The target was the sporulation protein YabP from Eubacteriales.

Target sequence: MTDERKSSTKTPHSLILENRKLLTATGVSNVDSFDEDTIIAYTDLGEIVIKGKGLHISKLNLETGEMNLDGEINSVSYSENQSASTGFFSKLFK

Starting binder sequence: SNLSPSERERRRRALETMDVIVTLLKNNIRILFAAPDRYVEPTAAQLEKLMRKLRALAEYDPPLAEAMLAESERAIAERRREAAASQ

Co-folded model of the target and the binder:
């Protein structure tokens, strides 16, 4: 048994999209930016870019990694070449 | 209830947006202090993006936005003093 704290002990990532209007995500470690057209979030498995219209984050809990949003969702894409834990704000104070 | 259904919905969505903004501001401050051996002055563009989120928060809860800004400024000033003292 090791006493190490591992960066891989993050909440598992899942994504549920209902009727292109409701999206529930788990394993979210940060949100880089959000507005009515674009939401960019990070997980240990990569960056998620959600595009649409009238997007609204109804719940965000970064301790549990839960994010709920609603709106008209037009696309969801992943990028596997992103660091997941730092957002735009961390660049302000590095 | 004391509010019409449409007023209650509008207020609930505004409060949800406020909670997201506060959550992201708190998380960004926490991440900033996870690297205590470095401090870099933010650029004007980086500060402008932060100020936009604080102004959005201020539309919903001005005293909270002011407190979050003050907490951020206090933390940055403390890190600057620590960095200067170790030179």
């Amino acid at each position: 048994m090791t006493d190490e704290r591992k960066s891989s002990t993050k909440t598992p990532h899942s994504l549920i999209l209902e009727n292109r209007k409701l999206l529930t995500a788990t394993g979210v470690s940060n949100v880089d930016s959000f507005d009515e057209d674009t939401i960019i979030a990070y997980t240990d498995l990569g960056e998620i870019v959600i595009k649409g219209k009238g997007l609204h984050i109804s719940k965000l809990n970064l301790e549990t990694g839960e994010m709920n949003l609603d709106g008209e969702i037009n696309s969801v894409s992943y990028s596997e070449n992103q660091s997941a834990s730092t957002g735009f704000f961390s660049k302000l104070f590095k | 209830s004391n509010l019409s259904p449409s007023e209650r919905e509008r207020r609930r969505r505004a409060l949800e947006t406020m909670d997201v903004i506060v959550t992201l501001l708190k998380n960004n401050i926490r991440i900033l202090f996870a690297a205590p051996d470095r401090y870099v002055e933010p650029t004007a563009a980086q500060l402008e993006k932060l100020m936009r989120k604080l102004r959005a928060l201020a539309e919903y809860d001005p005293p909270l936005a002011e407190a979050m800004l003050a907490e951020s400024e206090r933390a940055i000033a403390e890190r600057r003093r620590e960095a200067a003292a170790s030179q």

All structures and outcomes here were computed, with each verdict resting on a predicted interface and none on an experiment.

## Trial 1: R13H+T23N

Both mutations fell in the binder's first helix. Arg13 lay against the target's His56 and formed a salt bridge with its Asp70, while Thr23 touched target Leu60 and Leu62. The pair was predicted to be strongly deleterious, and the starting design remained the running best.

The variant could not be placed reliably on the target. Histidine is shorter than arginine and mostly uncharged, and asparagine lacks threonine's methyl group, so the salt bridge, the leucine contacts or both may have suffered.

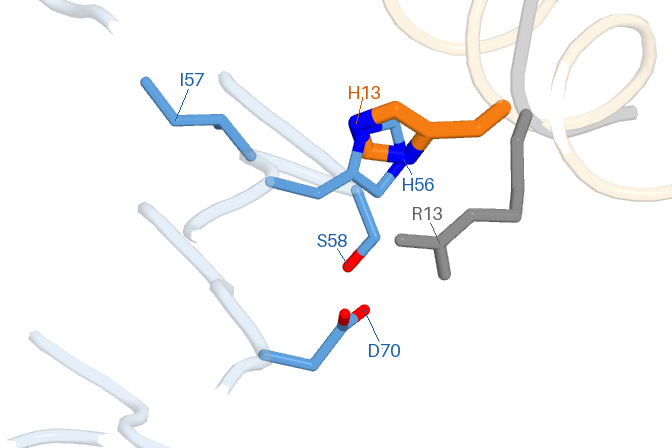
R13H overlaid on the earlier pose near target His56 and Asp70, with the old side chain gray, the new one orange and target residues blue. The close-ups each come from a single predicted structure, whose polar contacts are dashed; the description keeps to bonds found in a majority of the models.

## Trial 2: N27Q+K49R

Binder Asn27, in helix 1, hydrogen-bonded to target Asn30 and touched Leu62. Lys49, in helix 2, had no consistent partner. This combination was predicted to be neutral and was not kept.

The binder settled a little differently. Gln27 retained Leu62 but lost the hydrogen bond, and Arg49 only grazed target Asp32. That hydrogen bond therefore seemed dispensable.

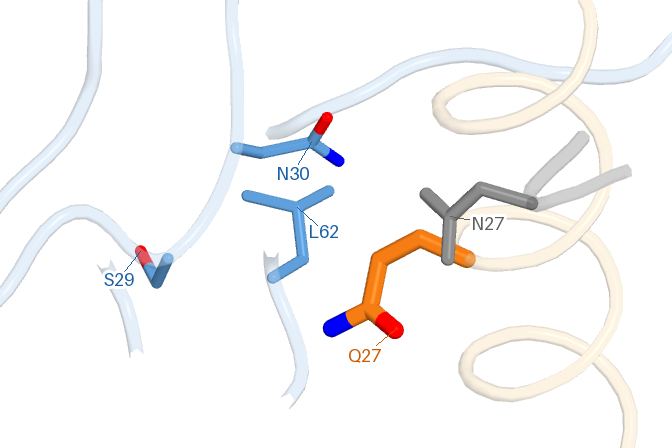
N27Q beside target Ser29, Asn30 and Leu62.

## Trial 3: E16Y+T17N

In helix 1, binder Glu16 and Thr17 both hydrogen-bonded to target His56, and Glu16 also rested on Ser58. Replacing them was predicted to be highly deleterious, so the starting design stayed.

No dependable binding arrangement emerged. A bulky tyrosine and a reshaped polar neighbor plausibly disrupted the hydrogen bonding around His56, although their effects could not be separated.

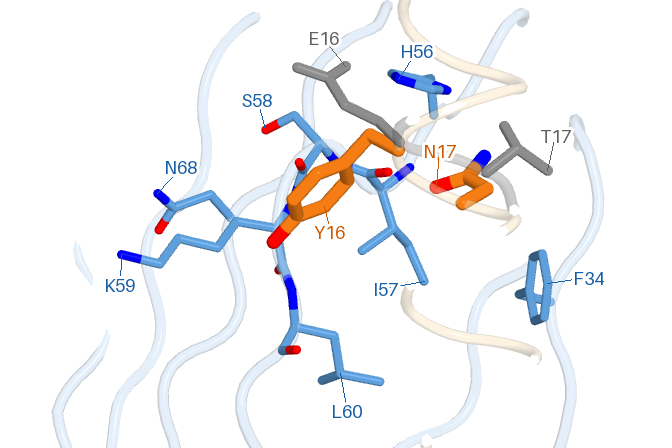
E16Y+T17N overlaid on the earlier pose near target His56, Ile57 and Ser58.

## Trial 4: N27H+K53Q

Binder Asn27 still contacted target Asn30 and Leu62, while Lys53 in helix 2 just brushed target Phe34. The mutations were predicted to be beneficial, and the variant became the running best.

His27 lay against Leu62 without the hydrogen bond to Asn30, and Gln53 had no regular contact. The binder also repositioned, with Lys49 now forming a salt bridge to target Asp32. A flat imidazole may suit the leucine surface, and removing a charge near Phe34 may have helped, but the contacts did not clearly explain the gain.

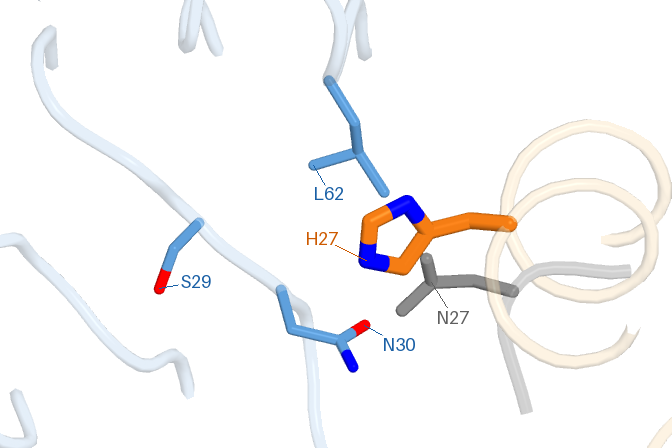
N27H next to target Ser29, Asn30 and Leu62.

## Trial 5: I21S+K49F

Binder Ile21, in helix 1, lightly touched target Phe34, and Lys49 paired with target Asp32. The prediction was strongly deleterious, and the variant was dropped.

Its placement on the target was uncertain. Serine removed hydrophobic bulk beside Phe34 and is a poorer helix former, while phenylalanine put a large nonpolar ring near a carboxylate. Either could have been responsible.

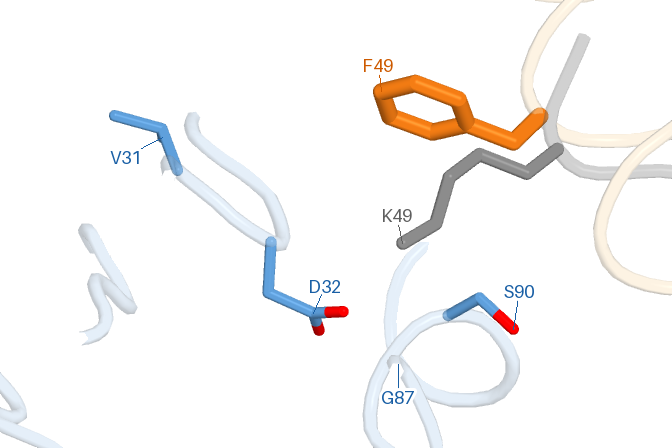
K49F overlaid on the earlier pose near target Val31 and Asp32.

## Trial 6: E16N+R52W

Binder Glu16 engaged target His56 and Ser58, whereas Arg52 in helix 2 had no lasting contact. Together the mutations were predicted to be severely deleterious, leaving the running best unchanged.

Asn16 still hydrogen-bonded to His56 but no longer reached Ser58, and Trp52 pressed against target Ser33 and Phe34. The binder moved, and its Thr23 lost target Leu60 and Leu62. The new tryptophan contact may have come at the cost of seating helix 1 properly.

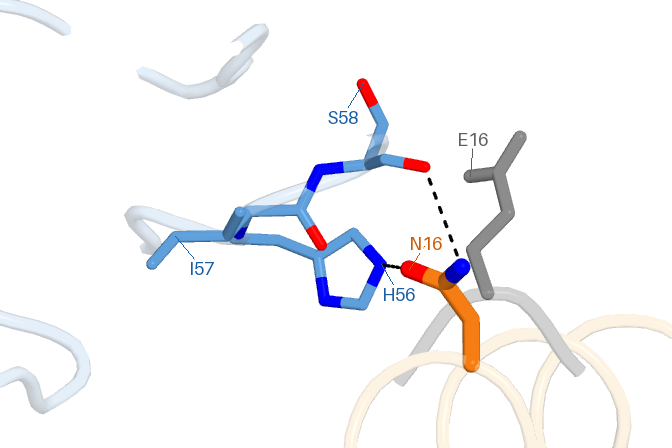
E16N beside target His56, Ile57 and Ser58.

## Trial 7: R13Q+K49A

Binder Arg13 touched target His56 and formed a salt bridge with Asp70, and Lys49 formed one with target Asp32. This pair was predicted to be deleterious and was set aside.

In the altered pose, Gln13 kept its place against His56, but neither salt bridge survived and Ala49 had no steady partner. Lost charge pairing was a likely cause, though the trial could not show which bridge mattered.

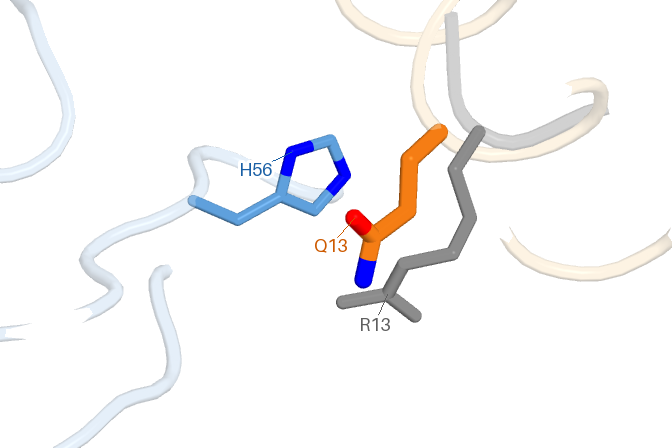
R13Q near target His56, with the old binder overlaid on the new pose.

## Trial 8: V20I+N28L

Binder Val20 sat on a hydrophobic patch formed by target Phe34, Ile57 and Leu60. Asn28, farther along helix 1, hydrogen-bonded to target Asn30. The outcome was predicted to be deleterious, so neither mutation was retained.

Ile20 kept the patch and also reached target Lys59, but Leu28 lost contact and the binder shifted. The extra methyl group may have crowded a snug site, or the missing hydrogen bond may have been the cost.

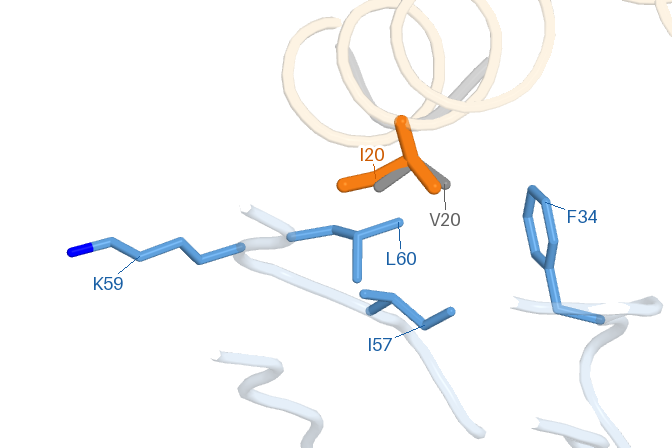
V20I among target Phe34, Ile57, Lys59 and Leu60.

## Trial 9: E16Y+V20F

Aromatic residues replaced binder Glu16, which met target His56 and Ser58, and Val20, which met Phe34, Ile57 and Leu60. They were predicted to be strongly deleterious, and the running best stood.

No trustworthy complex resulted. Large rings on successive turns probably kept helix 1 from lying close to the target's strands. Since E16Y had also appeared in trial 3, V20F could not be judged alone.

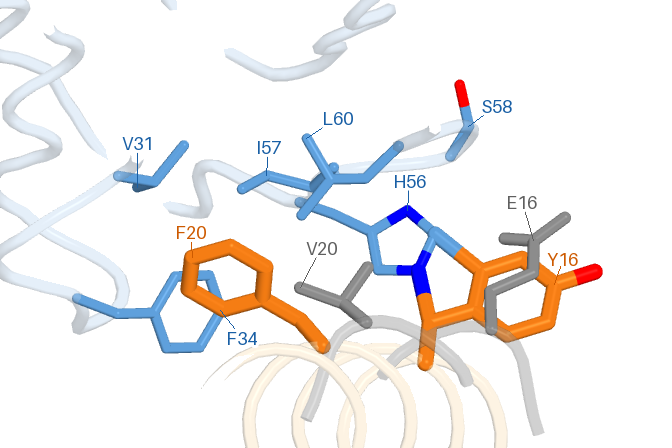
E16Y+V20F near target Phe34, His56, Ile57, Ser58 and Leu60.

## Trial 10: L24F+R52I

Binder Leu24, in helix 1, nestled among target Val31, Phe34 and Leu60, while Arg52 had no regular partner. A large deleterious effect was predicted, and the mutations were discarded.

The binder's position was left unresolved. A rigid phenyl ring may not fit a hollow that accommodates leucine. Isoleucine, being branched near the backbone, may also have been less suited to helix 2 than arginine.

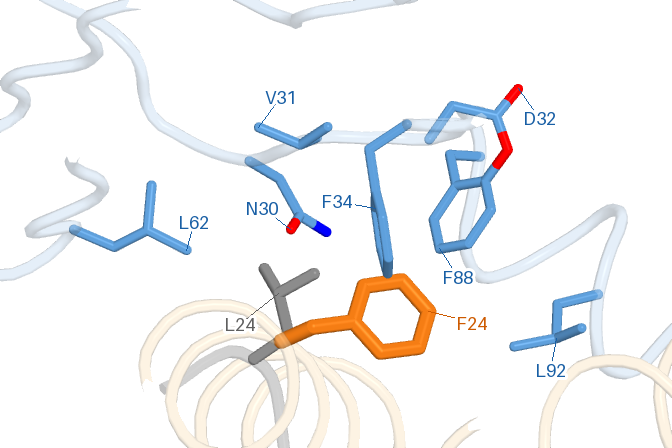
L24F near target Val31, Phe34 and Leu62.

## Trial 11: E16K+I21M

The charge was reversed at binder Glu16, the partner of target His56 and Ser58, and methionine replaced Ile21 at the edge of target Phe34. This variant was predicted to be highly deleterious and was not carried forward.

It gave no reliable docking. Lysine cannot accept a hydrogen bond as glutamate does, and it could repel the binder's own Arg13, a turn away. That seemed the harsher change, but methionine could have contributed.

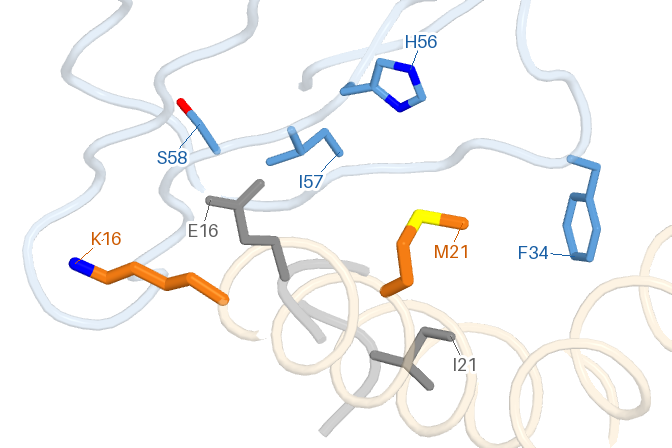
E16K+I21M beside target Phe34, His56 and Ser58.

## Trial 12: L24K+R52H

Binder Leu24 contacted target Val31, Phe34 and Leu60, and Arg52 still lacked a steady partner. The prediction was severely deleterious, so the trial 4 design remained the running best.

The complex could not be modelled with confidence. Burying a charged amine among hydrophobic residues is costly, which made Lys24 the natural suspect. However, every variant that replaced Arg52 had fared poorly, so a role for that residue could not be excluded.

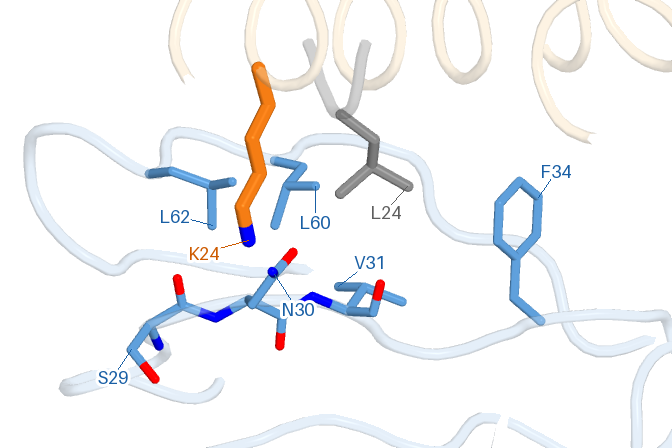
L24K overlaid on the earlier pose among target Val31, Phe34 and Leu60.

## Trial 13: T43I+K49T

Both mutations lay in binder helix 2, where Thr43 had no consistent contact and Lys49 formed the salt bridge with target Asp32. They were predicted to be strongly beneficial, and this design became the running best.

The binder repositioned, with Ile43 against target Phe88 and Thr49 making no regular contact. Hydrophobic contact with the target's C-terminal region may have helped, although neither mutation was tested alone. The Asp32 salt bridge was evidently not essential, which pointed toward Arg13 as the more likely loss in trial 7.

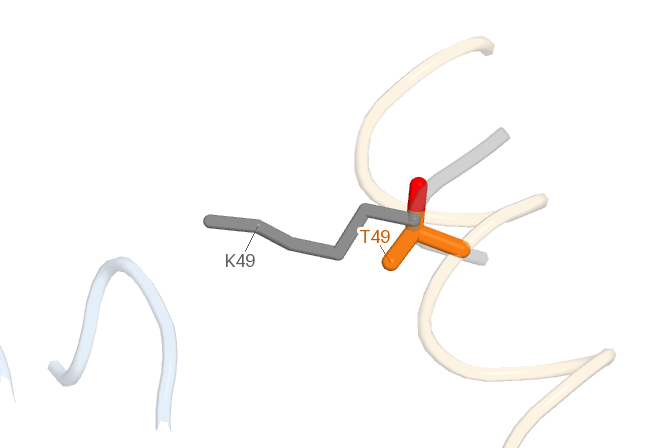
K49T with the old binder overlaid on the new pose, and no target residue close enough to be drawn.

## Trial 14: L24A+Q46E

Binder Leu24 still met target Val31, Phe34 and Leu60. Gln46, in helix 2, hydrogen-bonded to the backbone of target Asp32. Changing both was predicted to be very deleterious, and the running best held.

No convincing placement was found. Alanine would leave a gap in the hydrophobic patch. Glutamate lacks glutamine's hydrogen-bond donor and would bring a negative charge near Asp32, so both changes had plausible costs.

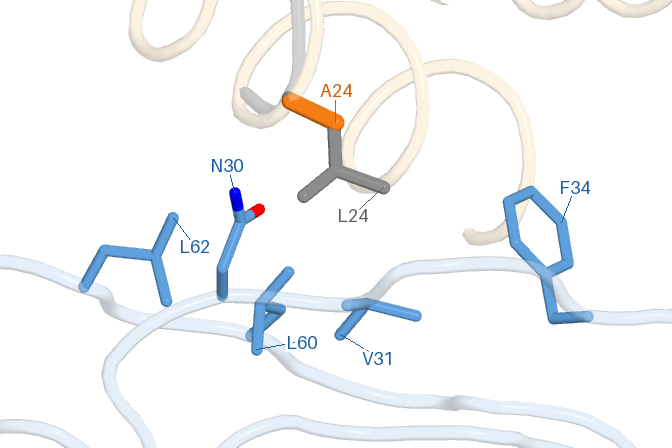
L24A overlaid on the earlier pose near target Val31, Phe34 and Leu60.

## Trial 15: V20R+H27W

In the running best, binder Val20 touched target Ile57 and Leu60. His27 hydrogen-bonded to the backbone of target Ser29 and lay against Asn30, Leu62 and Phe93. The pair was predicted to be strongly deleterious and was rejected.

The binding mode became uncertain. Arginine brought length and charge to a small hydrophobic site, and tryptophan may have been too large where asparagine, glutamine and histidine had fitted.

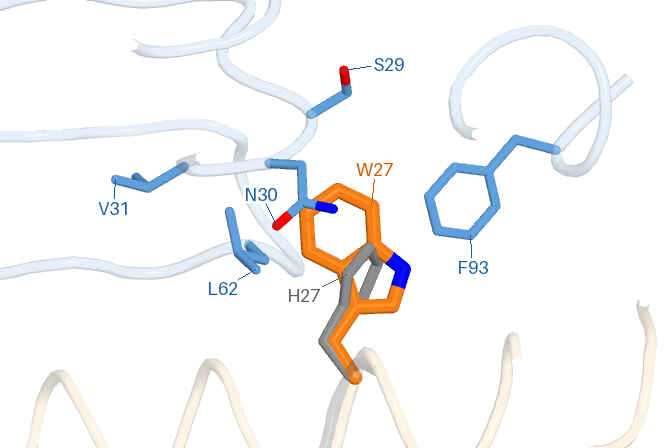
H27W overlaid on the earlier pose near target Ser29, Asn30, Leu62 and Phe93.

## Trial 16: L24F+A35E

Binder Leu24 occupied the hollow between target Val31, Phe34 and Leu60, and Ala35, in a binder loop, touched target Leu92. The effect was predicted to be highly deleterious, and nothing was carried forward.

Again the binder had no well-defined position. L24F had now accompanied a large loss with different partners, strengthening the suspicion of poor fit. A carboxylate beside Leu92 could also have been unfavorable.

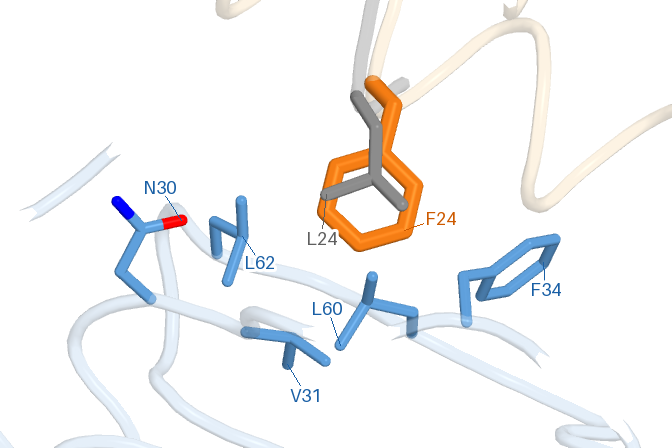
L24F beside target Val31, Phe34 and Leu60.

## Trial 17: Y39F+L50F

In binder helix 2, Tyr39 rested on target Phe88, and Leu50 only skimmed target Phe34. These mutations were predicted to be beneficial, giving a new running best.

Phe39 now lay against target Phe89, and Phe50 made fuller contact with Phe34. Binder Thr17 also gained contact with Phe34. Removing a hydroxyl near the C-terminal phenylalanines and enclosing Phe34 more completely were both plausible gains, so the credit belonged to the pair.

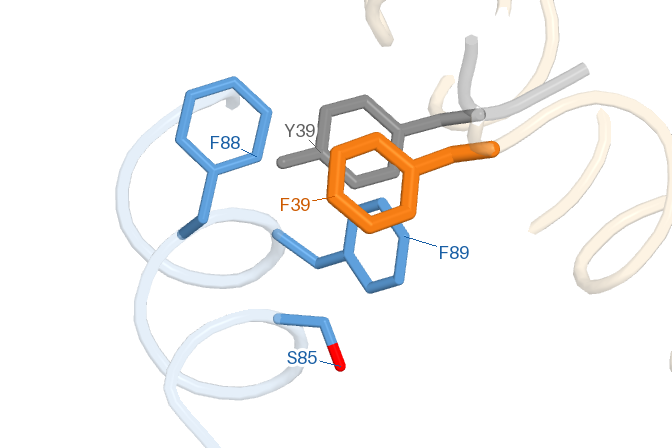
Y39F near target Ser85, Phe88 and Phe89.

## Trial 18: R13E+F39D

Acidic residues replaced binder Arg13, which contacted target His56 and Asp70, and Phe39, which contacted target Phe89. The result was predicted to be deleterious, and the running best was retained.

Glu13 still touched His56 but put a negative charge close to Asp70, while Asp39 lost contact with the target. Repulsion in place of a salt bridge, the missing aromatic contact or both probably accounted for the decline.

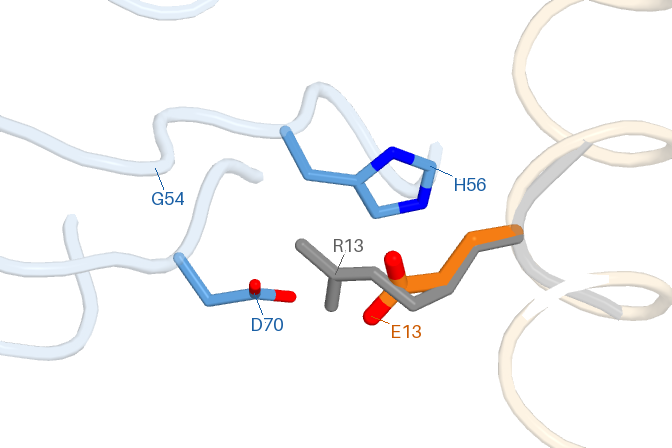
R13E near target Gly54, His56 and Asp70.

## Trial 19: V20W+I21N

Binder Val20 sat against target Phe34, Ile57 and Leu60, and Ile21 now also rested on Phe34. A strongly deleterious effect was predicted, and the variant was not adopted.

It could not be docked reliably. Tryptophan probably overfilled the valine site, consistent with the other enlargements there, and asparagine placed a polar amide against an aromatic surface.

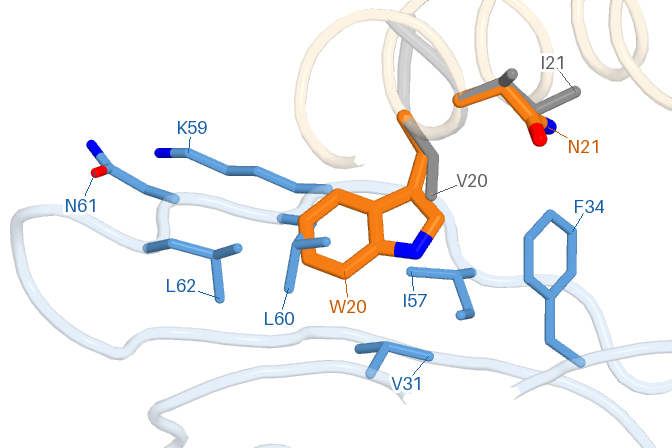
V20W+I21N overlaid on the earlier pose near target Phe34, Ile57 and Leu60.

## The overall best design

The trial 17 design was the best overall, carrying N27H+Y39F+T43I+K49T+L50F+K53Q. Its interface was confidently modelled and was predicted to be far better than that of the starting design.

Final binder sequence: SNLSPSERERRRRALETMDVIVTLLKHNIRILFAAPDRFVEPIAAQLETFMRQLRALAEYDPPLAEAMLAESERAIAERRREAAASQ

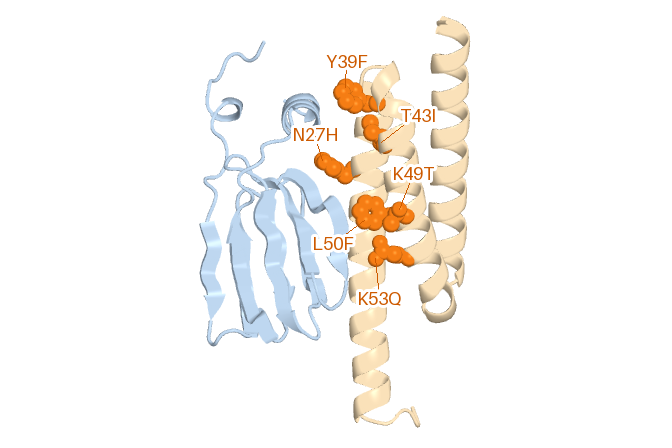
The final complex, with the target pale blue, the binder pale orange and side chains that differ from the start shown as orange spheres.

## What the target wanted from a binder

The predictions favored a closely fitted hydrophobic face on binder helix 1. Val20, Ile21, Thr23 and Leu24 covered target Val31, Phe34, Ile57, Leu60 and Leu62. The preferred side chains were valine at 20, isoleucine at 21 and leucine at 24. Because mutations always came in pairs, all such preferences remained inferences.

Polar residues flanked this core. Binder Arg13 supplied a positive charge for target Asp70, and Glu16 and Thr17 hydrogen-bonded to target His56. At the other end, binder His27 offered a modest ring that touched target Asn30 and Leu62 and hydrogen-bonded to the Ser29 backbone.

On helix 2, the predictions favored aromatic residues facing the target's aromatics, with binder Phe50 on Phe34 and Phe39 on Phe89, which binder Ile31 also touched. The neutral amides of binder Gln46 and Gln53 hydrogen-bonded to the backbones of target Asp32 and Phe34, respectively. Ile43 and Thr49 arrived with the largest gain, though neither was among the final design's main contacts.

The predictions argued against enlarging binder position 20, placing a charged, much smaller or aromatic residue at 24, making 21 polar, and replacing Arg13 or Glu16. They also disfavored acidic side chains facing the target's aspartates or its hydrophobic C-terminal region.